# Reading the interface between a nanobody and an XRE family regulator

The starting design is a 112-residue nanobody (VHH), modelled with its CDR2 lying between a helix and a strand of its target, a bacterial XRE family transcriptional regulator.

Starting design: EVQLVESGGGLVQAGGSLRLSCVASGITLAGYSLAWYRQPPGNERDWVATILTYLTVSADSVKGRFTVSRDNAKNTLYLQMNSLEPEDTATYYCWDDKYQIWGQGTLVTVSS

Target: MTNERYTNVWDAIEGQPAEAGNMKLRSELMIALKQRIAQLELSQARAAQRLGVAQPRVSDLLRGKINLFGLDALANMAAAVGLRVDLSRCTHPHDA

Here is the predicted structure of the unmutated complex.
């Protein structure tokens, strides 16, 4: 972020509609999946096989085409590549 | 000068717990991709967990035993490790994806 108006990520989240919050969660799941595919050194073909999707779907994921992925699909993909996903701000009583 | 400094490592018995800290200096930690990796003796560095702005993700190998968190006011990333096993023995490193920097590492030894 080059804009200093945001000094607290919490303020940015709290000011947004529920649909925008959902989009942020999906965006972060896509980031995590992209990083995991890289960590596992998977080709797009191998990633498609591991995720149980067609290879063009992996290409869309890696290009960040967020409108093509629902939260449930992203969660299933995360499980397929061995990610345990938790909410960091809403469910952790010691995060403060 | 930009640094990440890990601490909190040591010798612990199996079943025990440790909390690792990673303090950033010279930078403000990026808000969405901070991670812990570990390198077991004689092996390559493995991903453990990442904290993003809204989500935390972790490897199946730690199976909910490890919790990553951060305190932005202290510019510190944490790794809470519970139910430790001898295979968790490794040097643990923090990683900042935005600046592409590693810490120097802190050694954790888990004895049976």
């Amino acid at each position: 972020m080059t804009n200093e108006r945001y000094t607290n990520v919490w303020d940015a989240i709290e000011g947004q509609p529920a649909e925008a919050g959902n989009m942020k969660l999906r965006s972060e799941l896509m980031i995590a999946l992209k990083q995991r595919i890289a960590q596992l050194e998977l080709s797009q073909a191998r990633a498609a096989q591991r995720l149980g999707v067609a290879q063009p779907r992996v290409s869309d994921l890696l290009r960040g085409k967020i409108n093509l992925f629902g939260l449930d699909a992203l969660a299933n993909m995360a499980a397929a590549v061995g990610l345990r996903v938790d909410l960091s701000r809403c469910t952790h009583p010691h995060d403060a | 000068e930009v640094q990440l400094v890990e601490s909190g490592g040591g010798l612990v018995q199996a079943g025990g717990s440790l909390r690792l800290s990673c303090v950033a200096s010279g930078i403000t930690l990026a808000g969405y991709s901070l991670a812990w990796y570990r390198q077991p003796p004689g092996n390559e560095r493995d991903w453990v967990a990442t904290i993003l702005t809204y989500l935390t993700v972790s490897a199946d190998s730690v199976k909910g035993r490890f919790t990553v968190s951060r305190d932005n006011a202290k510019n510190t990333l944490y790794l809470q490790m519970n139910s430790l096993e001898p295979e968790d023995t490794a040097t643990y490193y923090c990683w900042d994806d935005k600046y592409q920097i590693w810490g120097q590492g802190t050694l954790v030894t888990v004895s049976s």

Binder residues Y54, T56, S58 and D60 pair backbone to backbone with target S88, D86, R84 and G82. Binder Y54, L55, V57 and framework W47 rest against the target helix between K24 and Q39.

Numbering is sequential along each chain and follows no antibody scheme. Edits are always in the binder, and each variant is compared with the parent sequence, the best design so far. All structures and outcomes here are computed predictions, not laboratory measurements.

## Variant 1

Q: T50 grazes target Q35, Y54 and L55 lie against target L25 and E28, and T56 pairs with target D86. What is the predicted outcome of T50→D/Y54→R/L55→V/T56→L?

A: Greatly impaired binding, so the parent sequence stays. The variant has no reliable pose. Lost hydrophobic contact may contribute, but no single edit can be blamed.

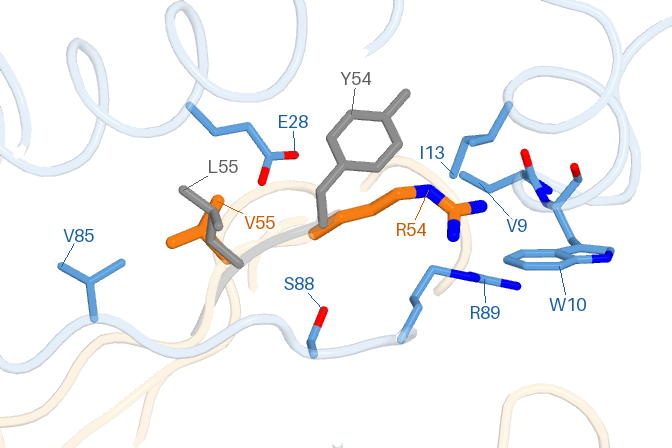
Y54→R/L55→V laid onto the earlier pose, with old side chains gray, new ones orange and target residues, including W10, E28 and V85, blue. The close-ups each come from a single predicted structure, whose polar contacts are dashed; the text follows the consensus of the predictions, so the two can differ.

## Variant 2

Q: L55 touches target L25, E28, L29 and V85, while A59 skims target G82. Does L55→I/A59→P send predicted binding up, down or nowhere?

A: Up, and both edits carry forward. I55 keeps those contacts except L25, P59 lightly meets target R36 and G82, and the framework reaches target R89 and T91. Both residues may stiffen CDR2, though their effects cannot be separated.

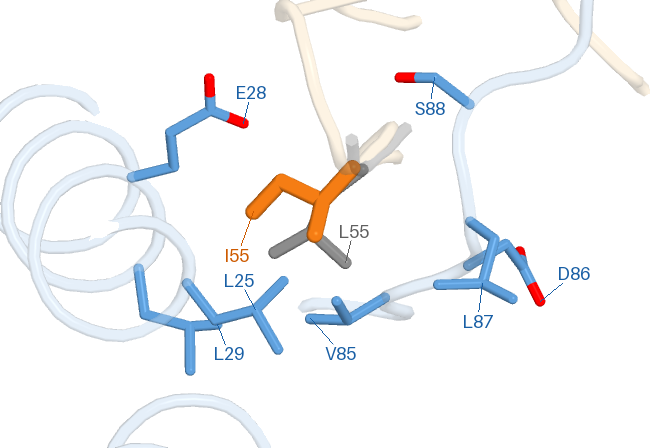
L55→I among target L25, E28, L29 and V85.

## Variant 3

Q: S58 pairs with the backbone of target R84. Is S58→Y predicted to be a poorer binder than the parent sequence?

A: No, a better one, and Y58 is kept. The backbone bond persists, and V57 shifts toward target L83. Tyrosine adds no contact of its own to explain the gain.

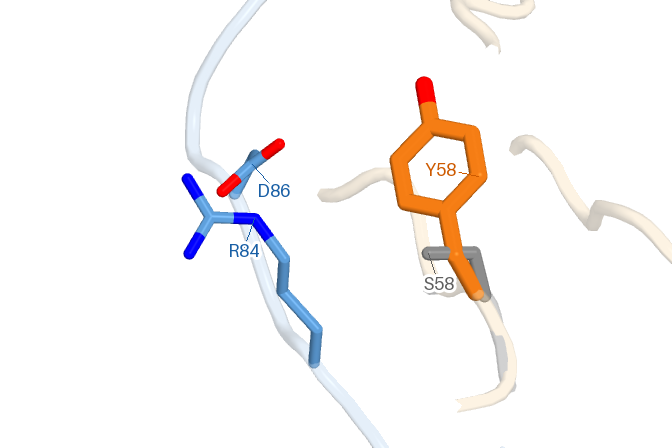
S58→Y beside target R84 and D86.

## Variant 4

Q: L52 leans on target E28 and I31. What is the call on L52→G: keep, cut or indifferent?

A: Keep; predicted binding improves. The G52 backbone hydrogen-bonds to target S88. Binder G31 and D46 gain bonds to target K24 and Q39, while S33 loses its bond to target Q35. Removing the side chain may let the loop settle closer.

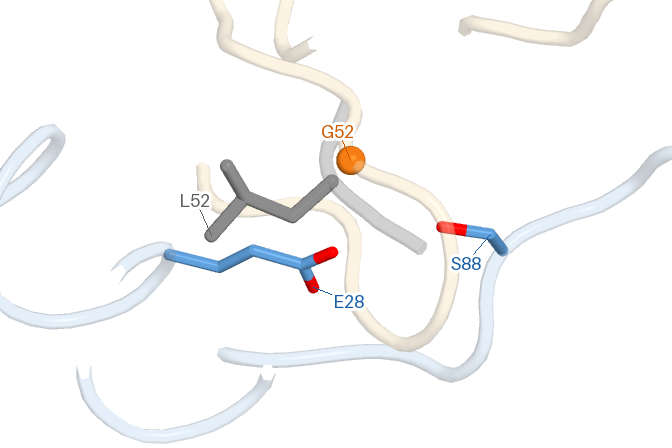
L52→G near target E28 and S88, with the old binder laid onto the new pose.

## Variant 5

Q: In CDR1, the G31 backbone hydrogen-bonds to target K24. Would G31→P help or hurt the modelled interaction?

A: Hurt, badly. P31 makes no lasting target contact, and Y54 no longer lies against target E28. Proline's ring probably forbids a backbone shape that glycine allows.

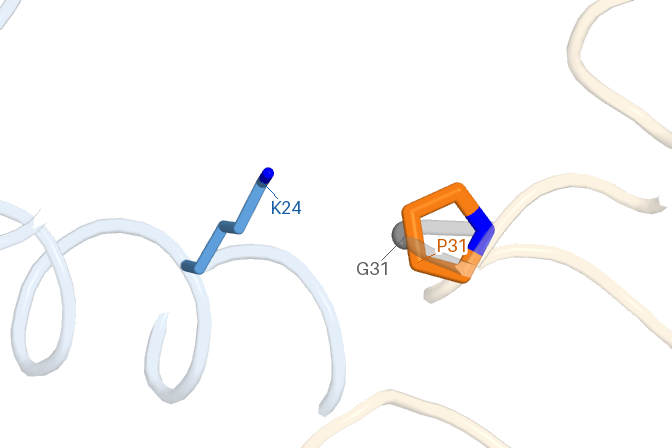
G31→P near target K24.

## Variant 6

Q: P59 rests against target R36. Is P59→G expected to outperform the parent sequence at binding?

A: No, it falls far short. G59 only brushes target Q39, and neighbouring D60 loses its backbone bond to target G82. Added flexibility likely loosens this end of the paired strand.

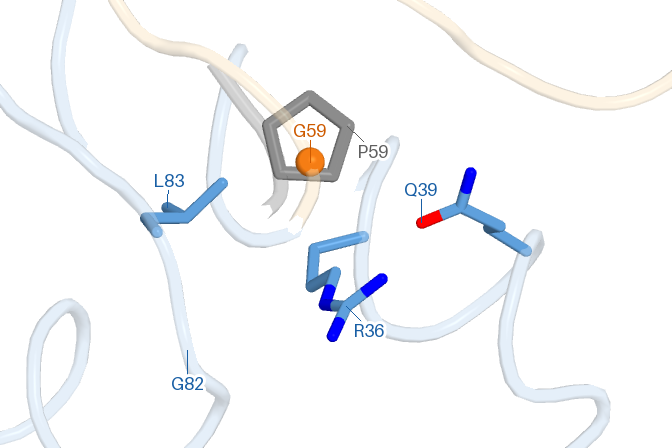
P59→G near target R36, Q39 and G82.

## Variant 7

Q: S33, in CDR1, sits just within reach of target E28 and I31. How would you characterise the predicted outcome of S33→R?

A: Severely impaired binding. R33 contacts target I31 but forms no salt bridge with target E28, while G31 and T53 lose contacts with target K24. The long side chain may push the nearby loops out of place.

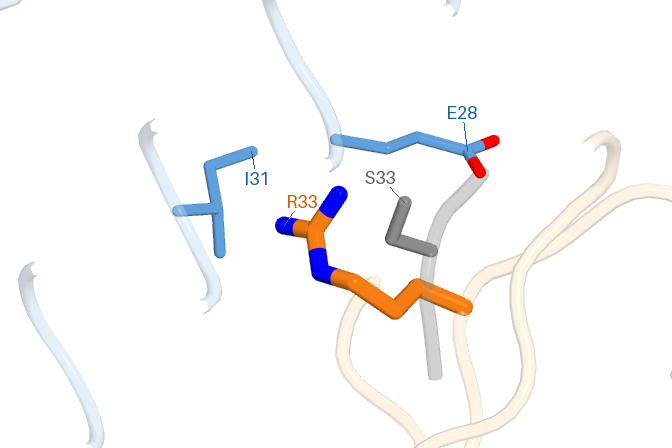
S33→R beside target E28 and I31.

## Variant 8

Q: G52 bonds to target S88, T56 to target D86 and S88, and Y58 to target R84, while P59 touches target R36. Is predicted binding up, down or flat with G52→T/T56→N/Y58→M/P59→I?

A: Far down. No dependable pose emerges, so contacts cannot explain it. Giving up both the small G52 and the rigid P59 is a plausible cause.

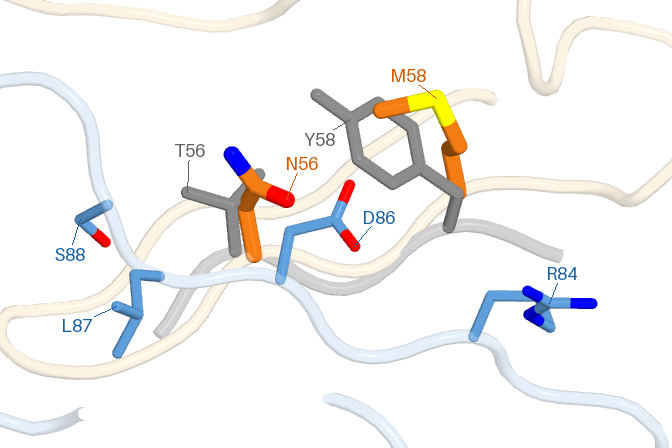
T56→N/Y58→M laid onto the earlier pose, along target R84, D86 and S88.

## Variant 9

Q: T53 contacts target K24 and E28, I55 nestles among target L25, L29 and V85, T56 pairs with target D86, and P59 meets target R36. Is T53→D/I55→V/T56→S/P59→A a poorer predicted binder than the parent sequence?

A: Yes, much poorer, and its placement is uncertain. D53 might repel target E28, and the other edits all trim nonpolar surface.

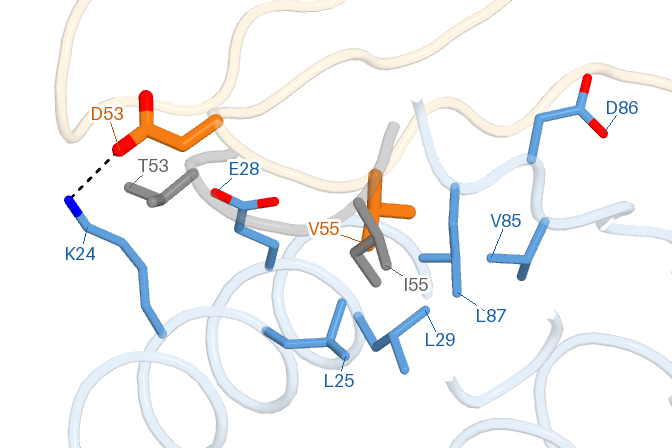
T53→D/I55→V near target K24, E28, L29 and V85.

## Variant 10

Q: Y54 lies against target I13, G21, K24, L25 and E28 and pairs with target S88. Keep, cut or indifferent on Y54→H?

A: Cut; predicted binding worsens sharply. H54 still touches target K24 and L25 and bonds to target E28, but the other contacts go. The smaller, more polar ring seems unable to cover this patch.

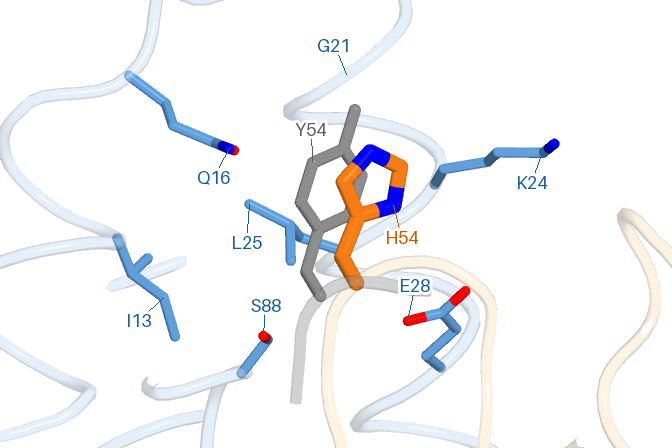
Y54→H among target I13, G21, K24, L25 and E28.

## Variant 11

Q: Y54 covers the target helix beside E28, and Y58 pairs with target R84. Would Y54→D/Y58→D help or hurt predicted binding?

A: Hurt, by a wide margin. D58 forms a salt bridge with target R84, but D54 gives up the ring's contacts and brings a negative charge close to target E28. The cost at position 54 probably dominates.

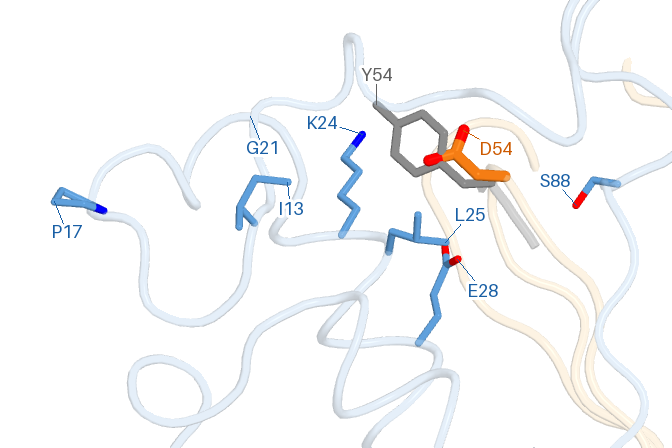
Y54→D near target K24, L25, E28 and S88.

## Variant 12

Q: Y58 holds target R84 through its backbone alone. Does Y58→W outperform the parent sequence in predicted binding?

A: No, they perform about alike, and Y58 stays. W58 keeps the backbone bond and adds a hydrogen bond to target D86, while D60 lets go of target G82. Gain and loss may cancel.

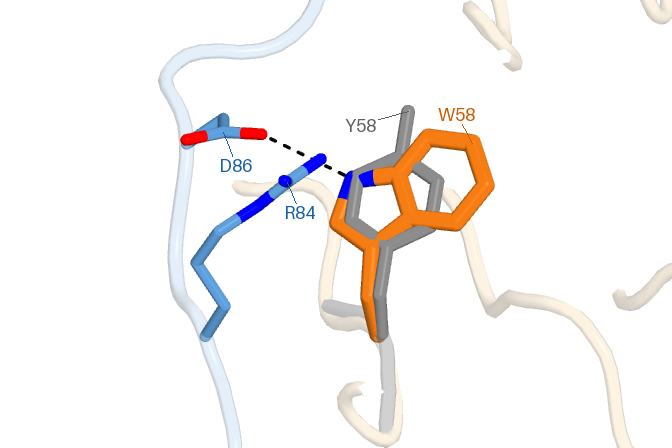
Y58→W beside target R84 and D86.

## Variant 13

Q: S33 and A35 skim the target helix, V57 sits against target A32, L83 and V85, and Y58 pairs with target R84. What outcome is predicted for S33→A/A35→Y/V57→I/Y58→L?

A: Strongly impaired binding. Y35 meets target I31 and Q35, and I57 adds target L29, but W47 slips from target Q39 and Y54 loses its bond to target E28. Bulky Y35 may shift the binder, although it is not tested alone.

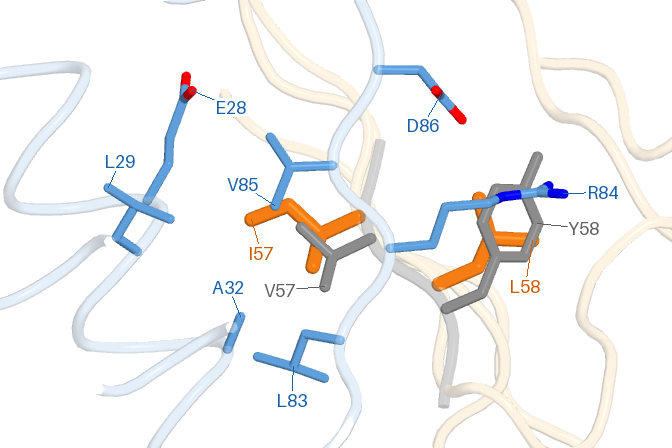
V57→I/Y58→L near target L29, A32, R84 and V85.

## Variant 14

Q: S33 grazes target E28 and I31, T50 bonds to target Q35, T56 bonds to target D86 and S88, and D97 in CDR3 has no stable partner. Up, down or flat: where does S33→V/T50→N/T56→V/D97→N take predicted binding?

A: Up, and all four edits carry forward. V33 presses against target E28 and I31, and N97 also reaches that isoleucine. N50 retains the bond to target Q35, and V56 keeps its backbone pairing while resting on target S88. Better coverage of hydrophobic target I31 may help, but the credit belongs to the set.

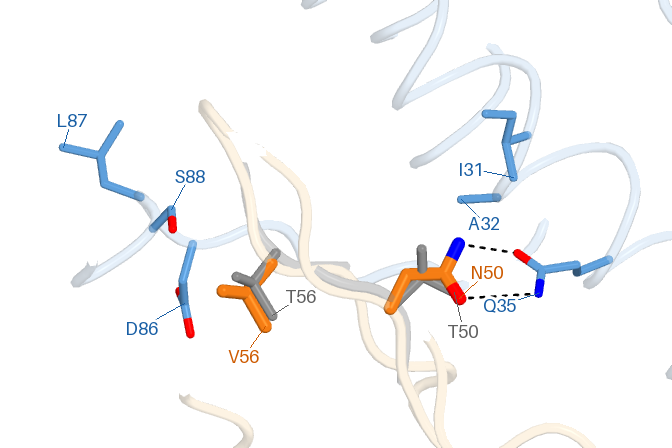
T50→N/T56→V near target Q35, D86 and S88.

## Variant 15

Q: T53 touches target K24, I55 target L25 and L29, V57 target A32 and V85, and Y58 target R84. Is T53→H/I55→T/V57→I/Y58→E expected to bind more poorly than the parent sequence?

A: No, about equally, and the parent sequence stays. H53 preserves the old contacts. T55 loses both target leucines but adds a hydrogen bond to target E28, I57 picks up target L29, and E58 forms a salt bridge with target R84. These gains may offset the lost nonpolar contact.

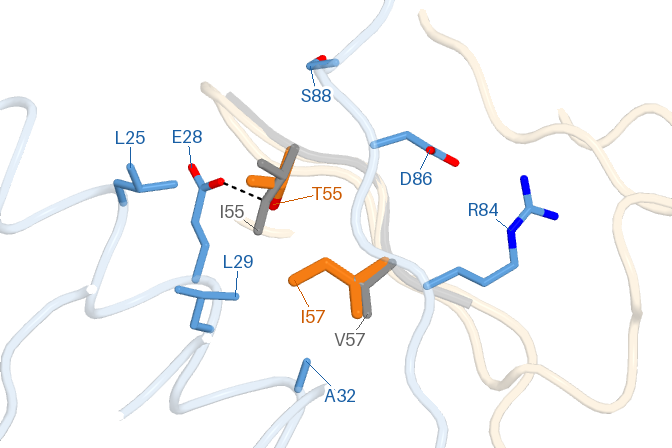
I55→T/V57→I near target L25, E28, L29 and A32.

## Variant 16

Q: N50 and G52 bond to target Q35 and S88, P59 meets target R36 and Q39, and N97 touches target I31. Is N50→F/G52→S/P59→F/N97→I one to keep, cut or regard with indifference?

A: Cut; predicted binding is far worse, with no trustworthy pose. Two new aromatic rings could crowd the target helix, but the cause is unresolved.

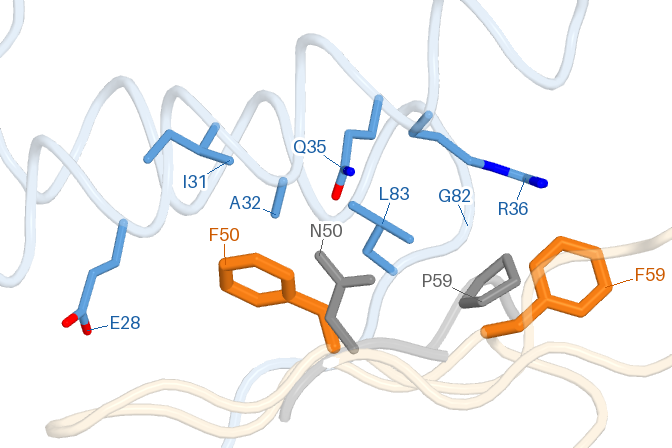
N50→F/P59→F near target I31, Q35, R36 and G82.

## Variant 17

Q: G52 and Y58 bond through their backbones to target S88 and R84. Would G52→S/Y58→T help or hurt the modelled interaction?

A: Hurt. T58 keeps its pairing, but S52 engages target E28 instead of S88, and I55 loses its backbone bond to that glutamate. Even a small side chain at 52 may disturb the loop, though losing Y58 could also matter.

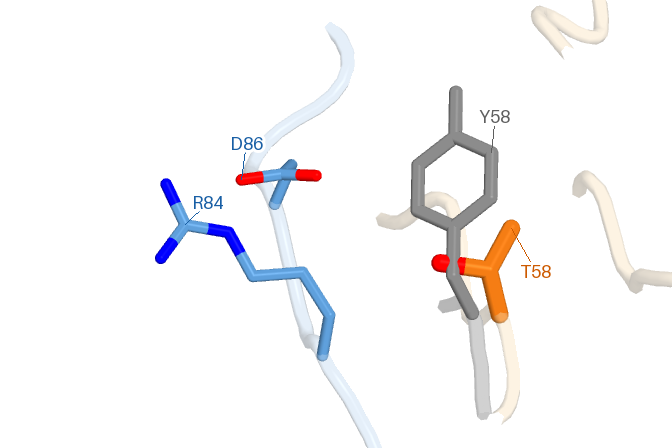
Y58→T beside target R84 and D86.

## The final design

The best design is variant 14, predicted to bind far better than the start and modelled with a confident interface. It carries S33→V/T50→N/L52→G/L55→I/T56→V/S58→Y/A59→P/D97→N.

Final sequence: EVQLVESGGGLVQAGGSLRLSCVASGITLAGYVLAWYRQPPGNERDWVANIGTYIVVYPDSVKGRFTVSRDNAKNTLYLQMNSLEPEDTATYYCWDNKYQIWGQGTLVTVSS

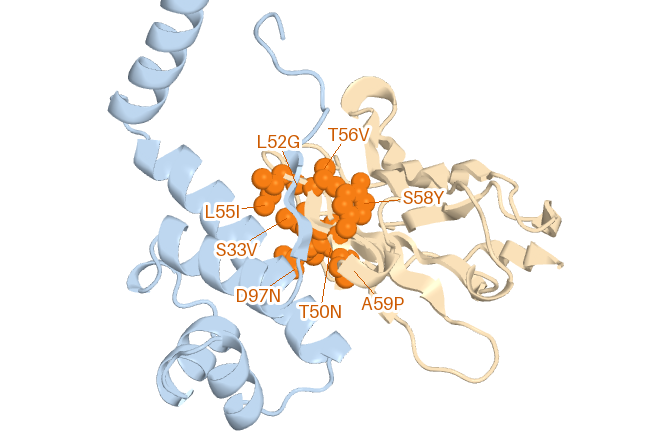
The final complex, with the target pale blue, the binder pale orange and side chains that differ from the start as orange spheres.

## What this target wants

The predictions favor a binder whose backbone at 54, 56, 58 and 60 pairs along target residues G82 to S88 while its side chains cover the adjacent helix. That coverage comes from tyrosine at 54, branched hydrophobic residues at 55 and 57, and framework W47. Threonine at 55 is tolerated in one combination that includes I57.

They also favor glycine at binder positions 31 and 52, proline at 59 and an aromatic residue at 58, though glutamate there is tolerated alongside other edits. As a group, V33 and N97 against target I31, N50 bonding to target Q35, and V56 beside target S88 add further benefit.

The changes to avoid, by these predictions, are proline at 31, arginine at 33, a smaller polar or acidic residue at 54, glycine at 59 and probably any side chain at 52. Added contacts do not ensure better predicted binding when existing backbone bonds are lost along the way.